User: How can a nanobody grip a surface where greasy side chains lie among acidic and basic ones? It has to cover the hydrocarbon without stranding charges away from water. The site is on V-type ATP synthase subunit F from Bacillota.

The target: MVHKIGVIGDKDSILPFKILGFDVFYAEDAASVRIIIPKLAEDNYGIIYLTEQLGALIPETIKRYDEKITPAIILIPNHLGVLNIGKNRIQENVEKAVGKNIL

The starting nanobody: EVQLVESGGGLVQPGRSLTLSCAASGSISDNNIMGWYRQAPGKQRELVAAILSGFTDYADSVKGRFTISRDNAKNSIYLQMNSLRPEDTALYYCARRNYADPSLAYWGQGTQVTVSS

Folding the sequences together gives this model.
């Protein structure tokens, strides 16, 4: 089964991922993140990258999804200014998700 | 352009209920986060409830008392407000946001809710 990858974050943090052709989702508040994540889970997203500042606002939601194999919620720094950092993290996390419930 | 029209505000006693309505001029798509915000005098506007498709979230201060719902056939969202408290007194705004394009945000004019003896 092929799972989709989504990136949730503030406008500046998600722009490099959007340029690379990833599915991106803009959010700046906890309520938005808390309703986007289950929507993406319903839409077959297997990996969700989430900026650390937004993740800090929703610790209970992150804990809930830690108990599941998919979607894997993976925190990224919101000052990712380089495409290489985002690419490397996605590669590493896909490899982990194949073998176990990571993240 | 999207227009949002709120209704249902008024003066009510503590412990009573009100239902706010927001009619949108145009279809509400799966990319639209609809929400209710409120602003009390001298305070910043705060989120009360949000809905995206069938998923909902609430501010802690209203959880268990308020319910947001959506009627796609009427292009409307509703806020059922139960067990109202004086602290709920505020101007309530309906908002439509697009998580794919943050520049596509629309706000209503607001409807006043006053909870007082």

Model: Comparing each candidate with the incumbent, the best design so far, shows which chemistry suits the site. All structures and outcomes here come from computation, not experiment. Numbering runs sequentially along each chain and follows no antibody scheme.

User: In the binder's CDR3, Y99 rests against target F25 and forms a backbone hydrogen bond with Y26. What does Y99A do?

Model: Predicted binding is weaker, and the candidate cannot be placed reliably on the target. Alanine can still make backbone hydrogen bonds, so the likely cost is lost side-chain packing.

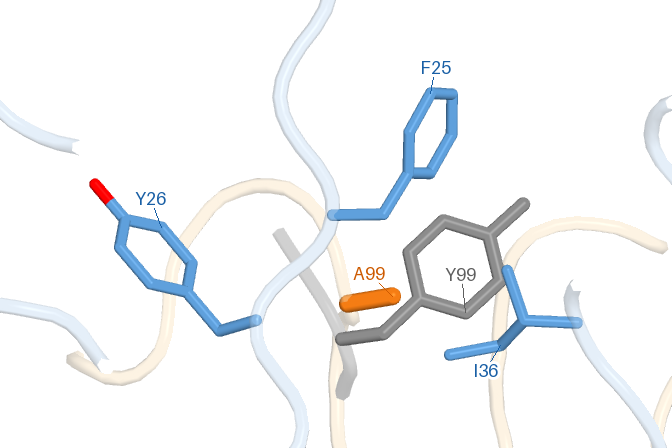
Y99A near target F25, Y26 and I36, with the old side chain gray, the new one orange and target residues blue. Dashes in these pictures mark polar contacts in a single prediction; the discussion ignores those that don't recur across predictions.

User: D57, in CDR2, touches target A31 and forms a salt bridge with R34. What about D57H?

Model: Predicted affinity decreases sharply, and no dependable binding position emerges. Histidine is bulkier and mostly neutral, which probably makes it a poor partner for the target's arginine.

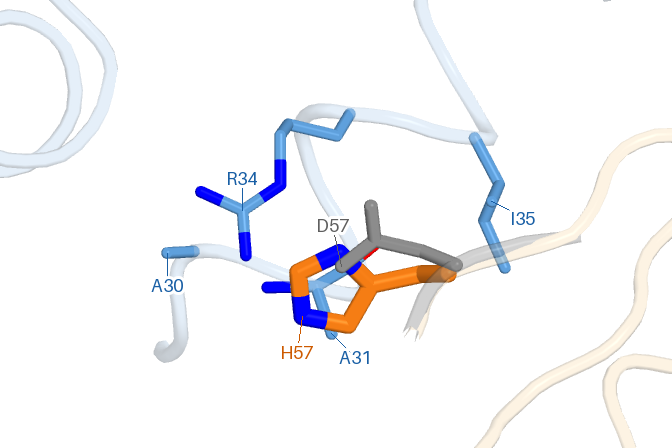
D57H laid onto the earlier design's pose, near target A31, R34 and I35.

User: Binder F55 lies along a target helix, against I35, P38, K39 and E42. How does F55L fare?

Model: Its predicted binding is weaker. Leucine keeps target I35 and K39 but misses P38 and E42, and binder S53 loses touch with K39. The broad ring apparently spans more of the helix.

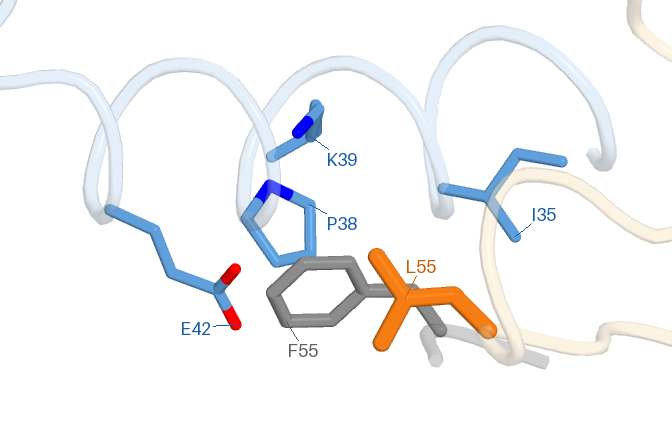
F55L beside target I35, P38, K39 and E42.

User: Suppose L52I comes with Y99L. Binder L52 contacts target I35, I36 and K39, while Y99 meets F25 and Y26.

Model: Predicted affinity is essentially unchanged, so the starting design stays. L99 keeps the old contacts and adds target I36, which I52 loses. Binder I33 shifts from I36 to S32 and I35. A gain and a loss may cancel, but neither mutation is isolated.

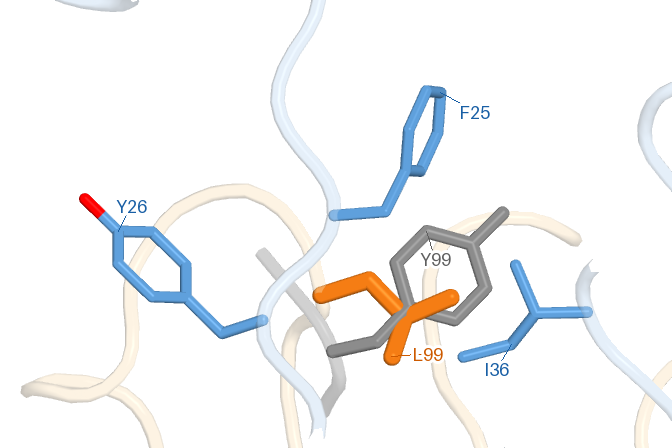
Y99L beside target F25, Y26 and I36.

User: And Y99I alone, replacing the tyrosine that meets target F25 and Y26?

Model: Predicted binding is stronger, and this candidate becomes the incumbent. I99 retains F25 and the backbone bond to Y26 while reaching target I36, and binder I33 gains target S32. A branched aliphatic side chain seems to fit well between the target's strand and helix.

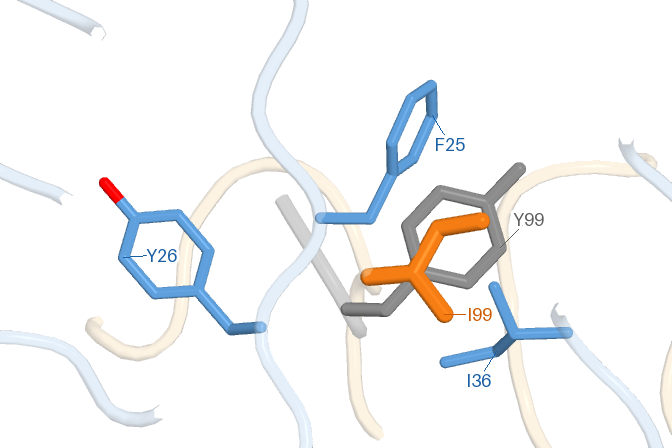
Y99I with target F25, Y26 and I36.

User: What about I51V with D57F? Binder I51 only grazes target I35, while D57 contacts A31 and pairs with R34.

Model: Predicted binding is far weaker, with no trustworthy placement. Losing the salt bridge is the likelier cause, given D57H, though I51V may contribute.

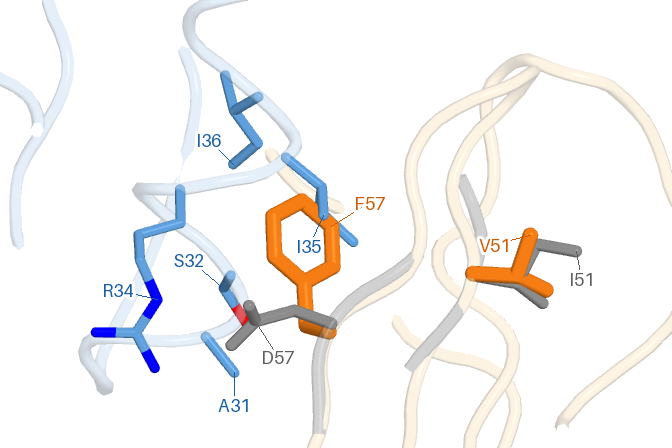
D57F and I51V laid onto the earlier design's pose, near target A31, R34 and I35.

User: Binder S53 brushes target K39, next to where F55 covers I35, P38, K39 and E42. What happens with S53I plus F55L?

Model: There is a large decrease in predicted affinity, and the bound geometry is uncertain. F55L is unfavorable by itself, and a larger neighbor may compound the problem, but no contacts are available to confirm that.

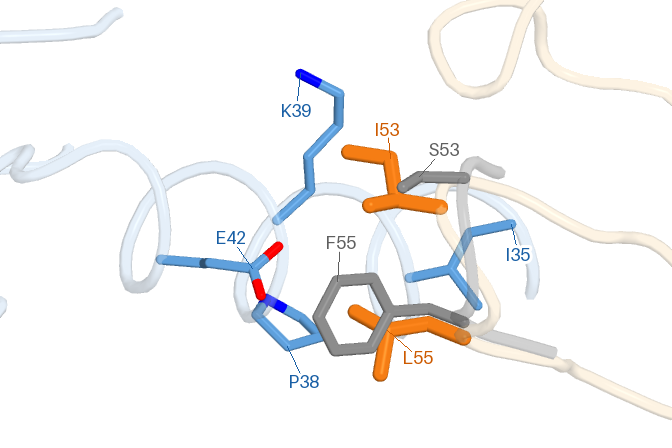
F55L and S53I laid onto the earlier design's pose, near target I35, P38, K39 and E42.

User: How about F55I with D57L, changing both the ring on the target helix and the partner of target R34?

Model: This candidate's predicted binding is much weaker, and its position is unresolved. Both new side chains are hydrophobic, but that presumably replaces neither the ring's shape nor the aspartate's charge.

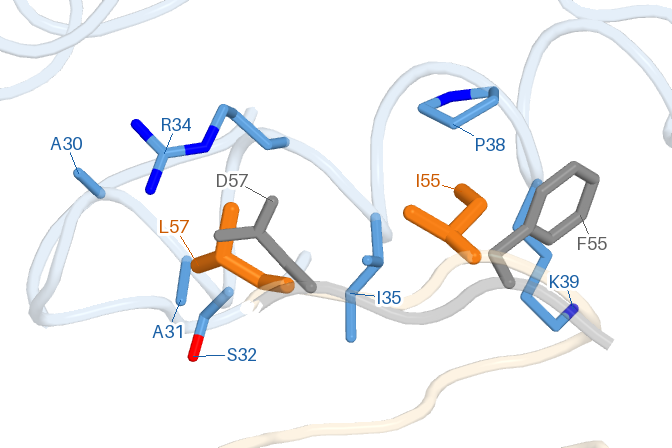
F55I and D57L laid onto the earlier design's pose, near target R34, I35, P38 and K39.

User: Binder A100 makes only glancing contact with target K18 and V24. What does A100R do?

Model: Predicted affinity increases, so A100R joins Y99I in the incumbent. R100 hydrogen-bonds to the backbone of target V24 and lies against F25, although binder L47 loses target A31. Arginine's length probably lets it both pack along the strand and reach a backbone oxygen.

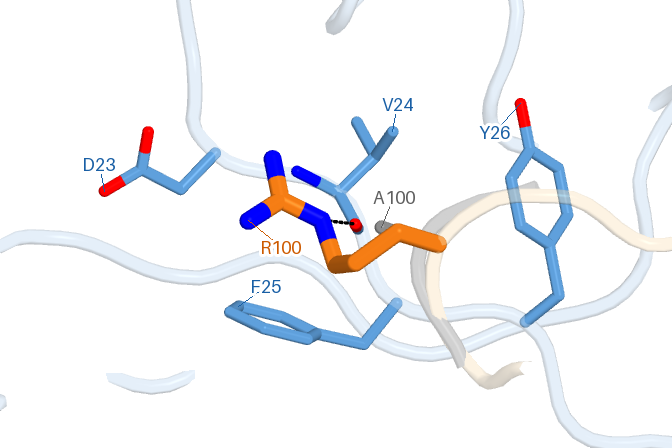
A100R beside target D23, V24, F25 and Y26.

User: Binder R97 hydrogen-bonds to target S32, and D57 still meets A31 and R34. What if D57W and R97Y come together?

Model: Predicted affinity decreases greatly, leaving no reliable model of the complex. That matches the other replacements of D57, though the tyrosine may also be to blame.

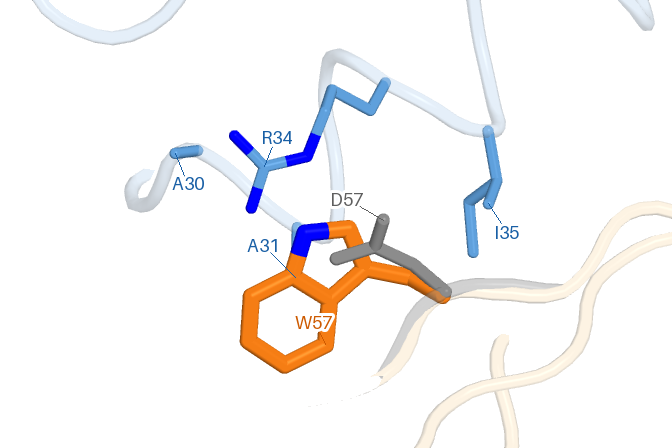
D57W laid onto the earlier design's pose, near target A31, R34 and I35.

User: Binder F55 touches the acidic target E42 as well as I35, P38 and K39. How does F55R compare?

Model: Predicted binding is weaker. R55 does form a salt bridge with E42 and keeps the other helix contacts, while binder I99 gains K39. An exposed ion pair apparently fails to repay the loss of the ring's hydrophobic face.

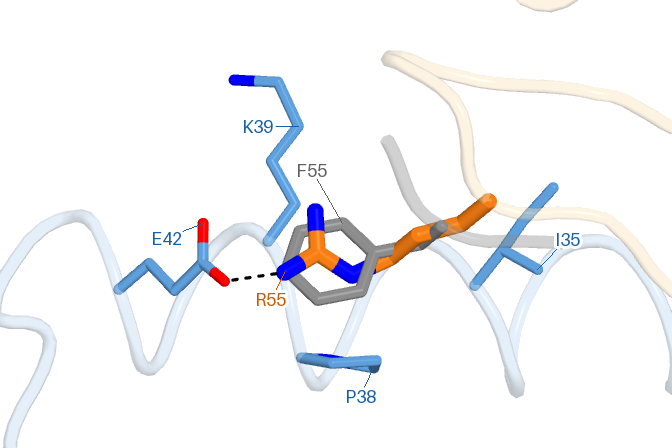
F55R with target I35, P38, K39 and E42.

User: What does R97W do to the binder position that bonds to target S32?

Model: It makes predicted binding far weaker. W97 hardly reaches S32, while binder L47 regains target A31. The rigid, bulky ring may be hard to accommodate, but the contacts alone do not explain so large a loss.

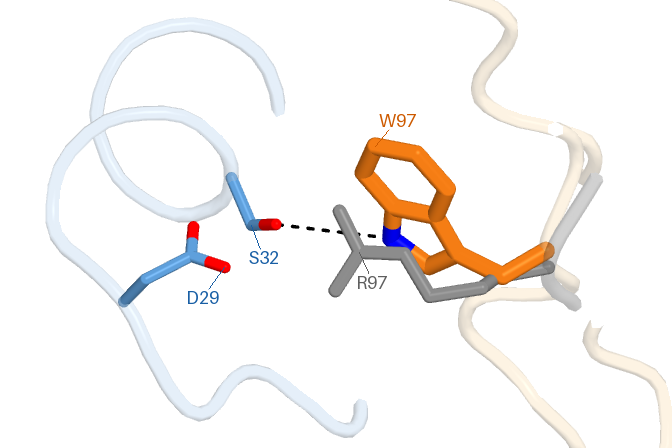
R97W near target D29 and S32.

User: And R97T, replacing that same partner of target S32?

Model: Predicted affinity holds about level, and the incumbent keeps R97. T97 has no persistent contact with the target. The hydrogen bond thus looks dispensable, which suggests that tryptophan's problem is its bulk or shape.

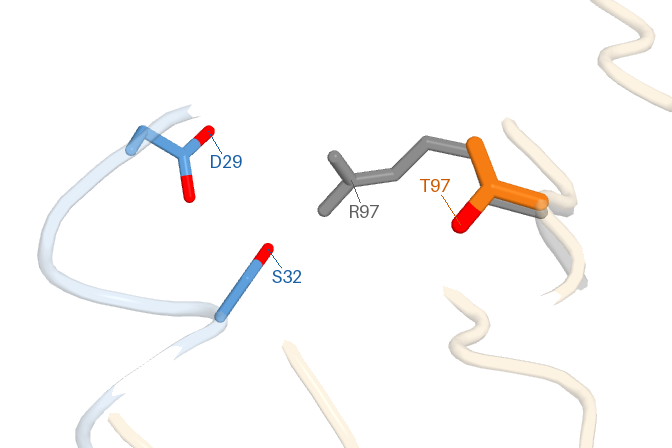
R97T near target D29 and S32.

User: Neither G54 in CDR2 nor A105 in CDR3 consistently touches the target. What comes of G54R with A105R?

Model: Predicted binding is stronger, and both mutations enter the incumbent. R54 forms a salt bridge with target E42, and R105 with target E28. Long, positive side chains plausibly reach these acids without sacrificing existing packing, though each one's share is unknown.

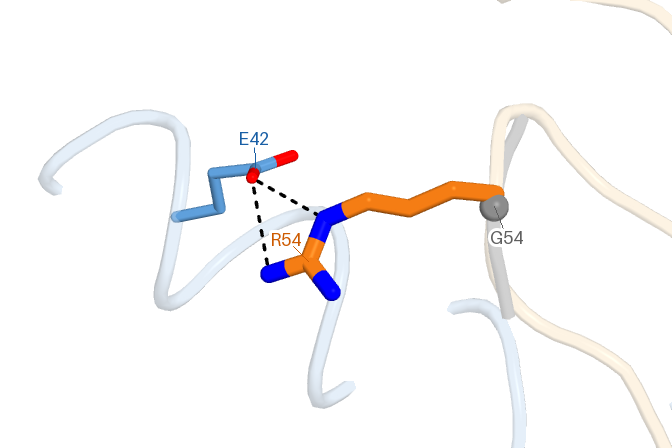
G54R beside target E42.

User: In CDR1, I33 sits against target S32, I35 and I36. What about I33H?

Model: Predicted affinity decreases. H33 touches and hydrogen-bonds to S32 but gives up both target isoleucines, and binder D30 loses a contact it has with target K39 in the incumbent. A polar bond seems a poor trade for covering this greasy patch.

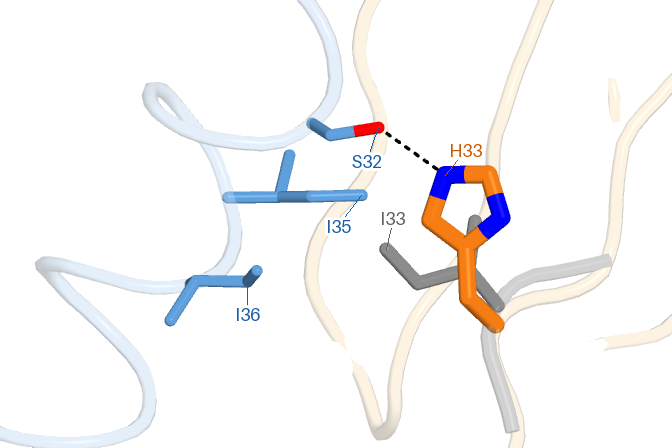
I33H with target S32, I35 and I36.

User: Binder S53 now leans on target K39, and F55 still spans I35, P38, K39 and E42. How does S53I with F55I fare?

Model: The pair gives weaker predicted binding. I53 keeps K39, but I55 falls short of E42. Target K39 also gains binder I99 and loses D30. Reduced coverage at position 55 would fit the earlier candidates, though the mutations are not separated here.

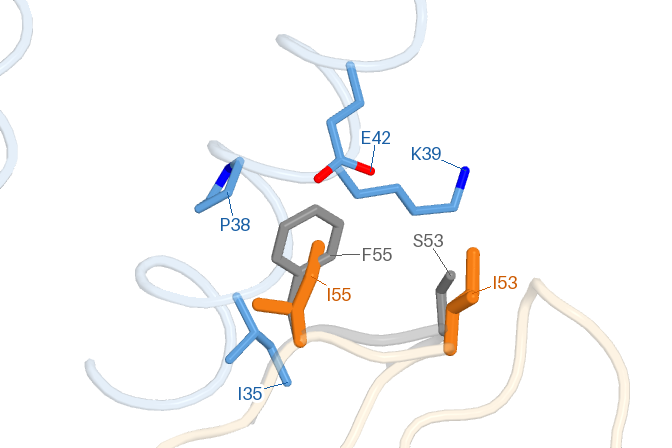
F55I and S53I beside target I35, P38, K39 and E42.

User: What about L52Y with F55V? Both existing residues contact target I35 and K39, with L52 also on I36 and F55 on P38 and E42.

Model: Predicted affinity decreases steeply. Y52 keeps leucine's partners, but V55 holds only I35 and P38. Binder D30 loses target K39, and binder D57 loses A31. Valine is probably too small, and tyrosine may also shift the loop.

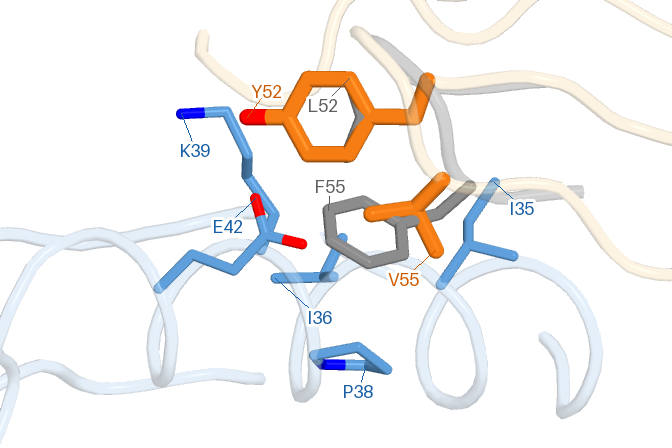
F55V and L52Y with target I35, I36, P38, K39 and E42.

User: In the incumbent, R97 hydrogen-bonds to target S32 and the backbone of Y26. What does R97S do?

Model: Predicted binding is about the same, so R97 stays. S97 makes no lasting contact. Binder R100 gains packing with target D23 and a backbone bond to Y26, and binder D101 meets Y26. Meanwhile binder I33 loses S32 and I35, and D30 loses K39. The rest of CDR3 may compensate for the missing arginine.

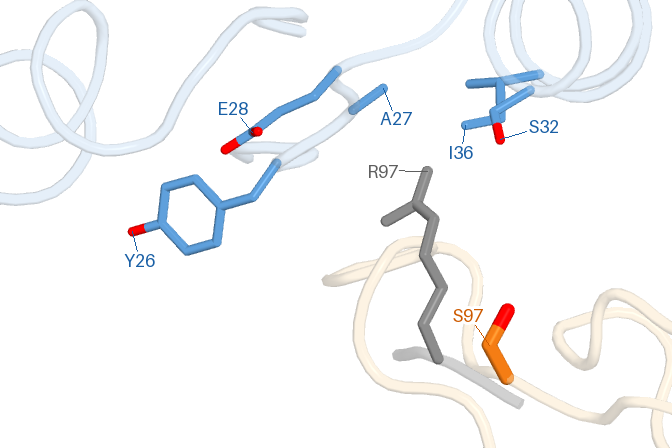
R97S near target Y26, A27, E28, S32 and I36.

User: Binder R54 pairs with target E42, which F55 touches along with I35, P38 and K39. What happens with R54T plus F55R?

Model: Predicted affinity decreases. T54 is out of steady contact, and R55 takes over the salt bridge while keeping I35 and P38. Both R55 and binder D30 miss target K39. It seems better to supply the charge from position 54 and leave the ring at 55.

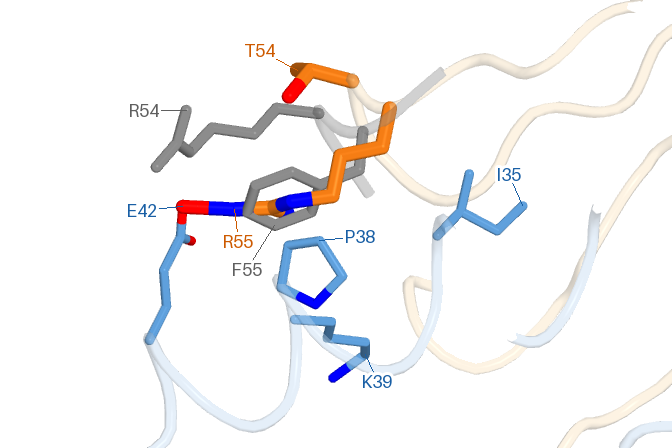
F55R and R54T beside target I35, P38, K39 and E42.

User: Which candidate is best overall?

Model: The incumbent carrying G54R, Y99I, A100R and A105R. Its predicted binding is far stronger than the starting design's, and its interface is modelled with confidence.

Its sequence: EVQLVESGGGLVQPGRSLTLSCAASGSISDNNIMGWYRQAPGKQRELVAAILSRFTDYADSVKGRFTISRDNAKNSIYLQMNSLRPEDTALYYCARRNIRDPSLRYWGQGTQVTVSS

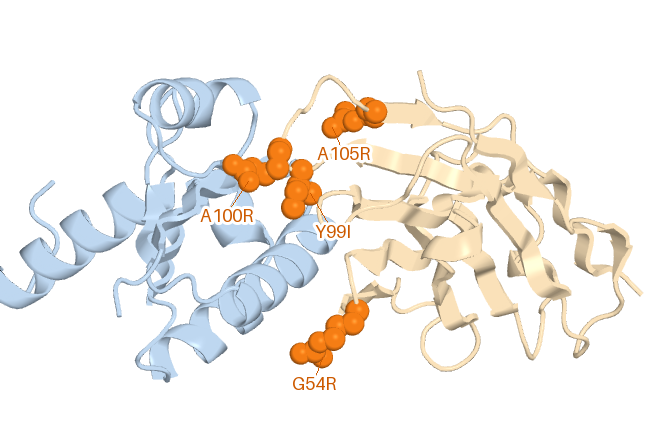
The whole final complex, with the target pale blue, the binder pale orange and side chains that differ from the start as orange spheres.

User: What does this target want from a binder?

Model: The predictions favor a hydrophobic center with matched charges around it. Binder I33 and L52 cover target I35 and I36, while the ring of F55 extends along the helix to E42. Isoleucine at 99 links target F25 and I36 and keeps its backbone bonded to Y26.

Around that center, they favor aspartate at binder position 57, facing target R34, and arginines at 54, 100 and 105, which in the final model pair with target E42, D23 and E28 respectively. Position 97 tolerates serine or threonine in place of arginine.

They disfavor replacing D57 with larger, uncharged residues, exchanging F55 for an aliphatic side chain or arginine, and placing histidine at 33, tryptophan at 97 or alanine at 99. New polar contacts are expected to help most when they come from positions that otherwise contribute little, leaving the hydrophobic packing intact.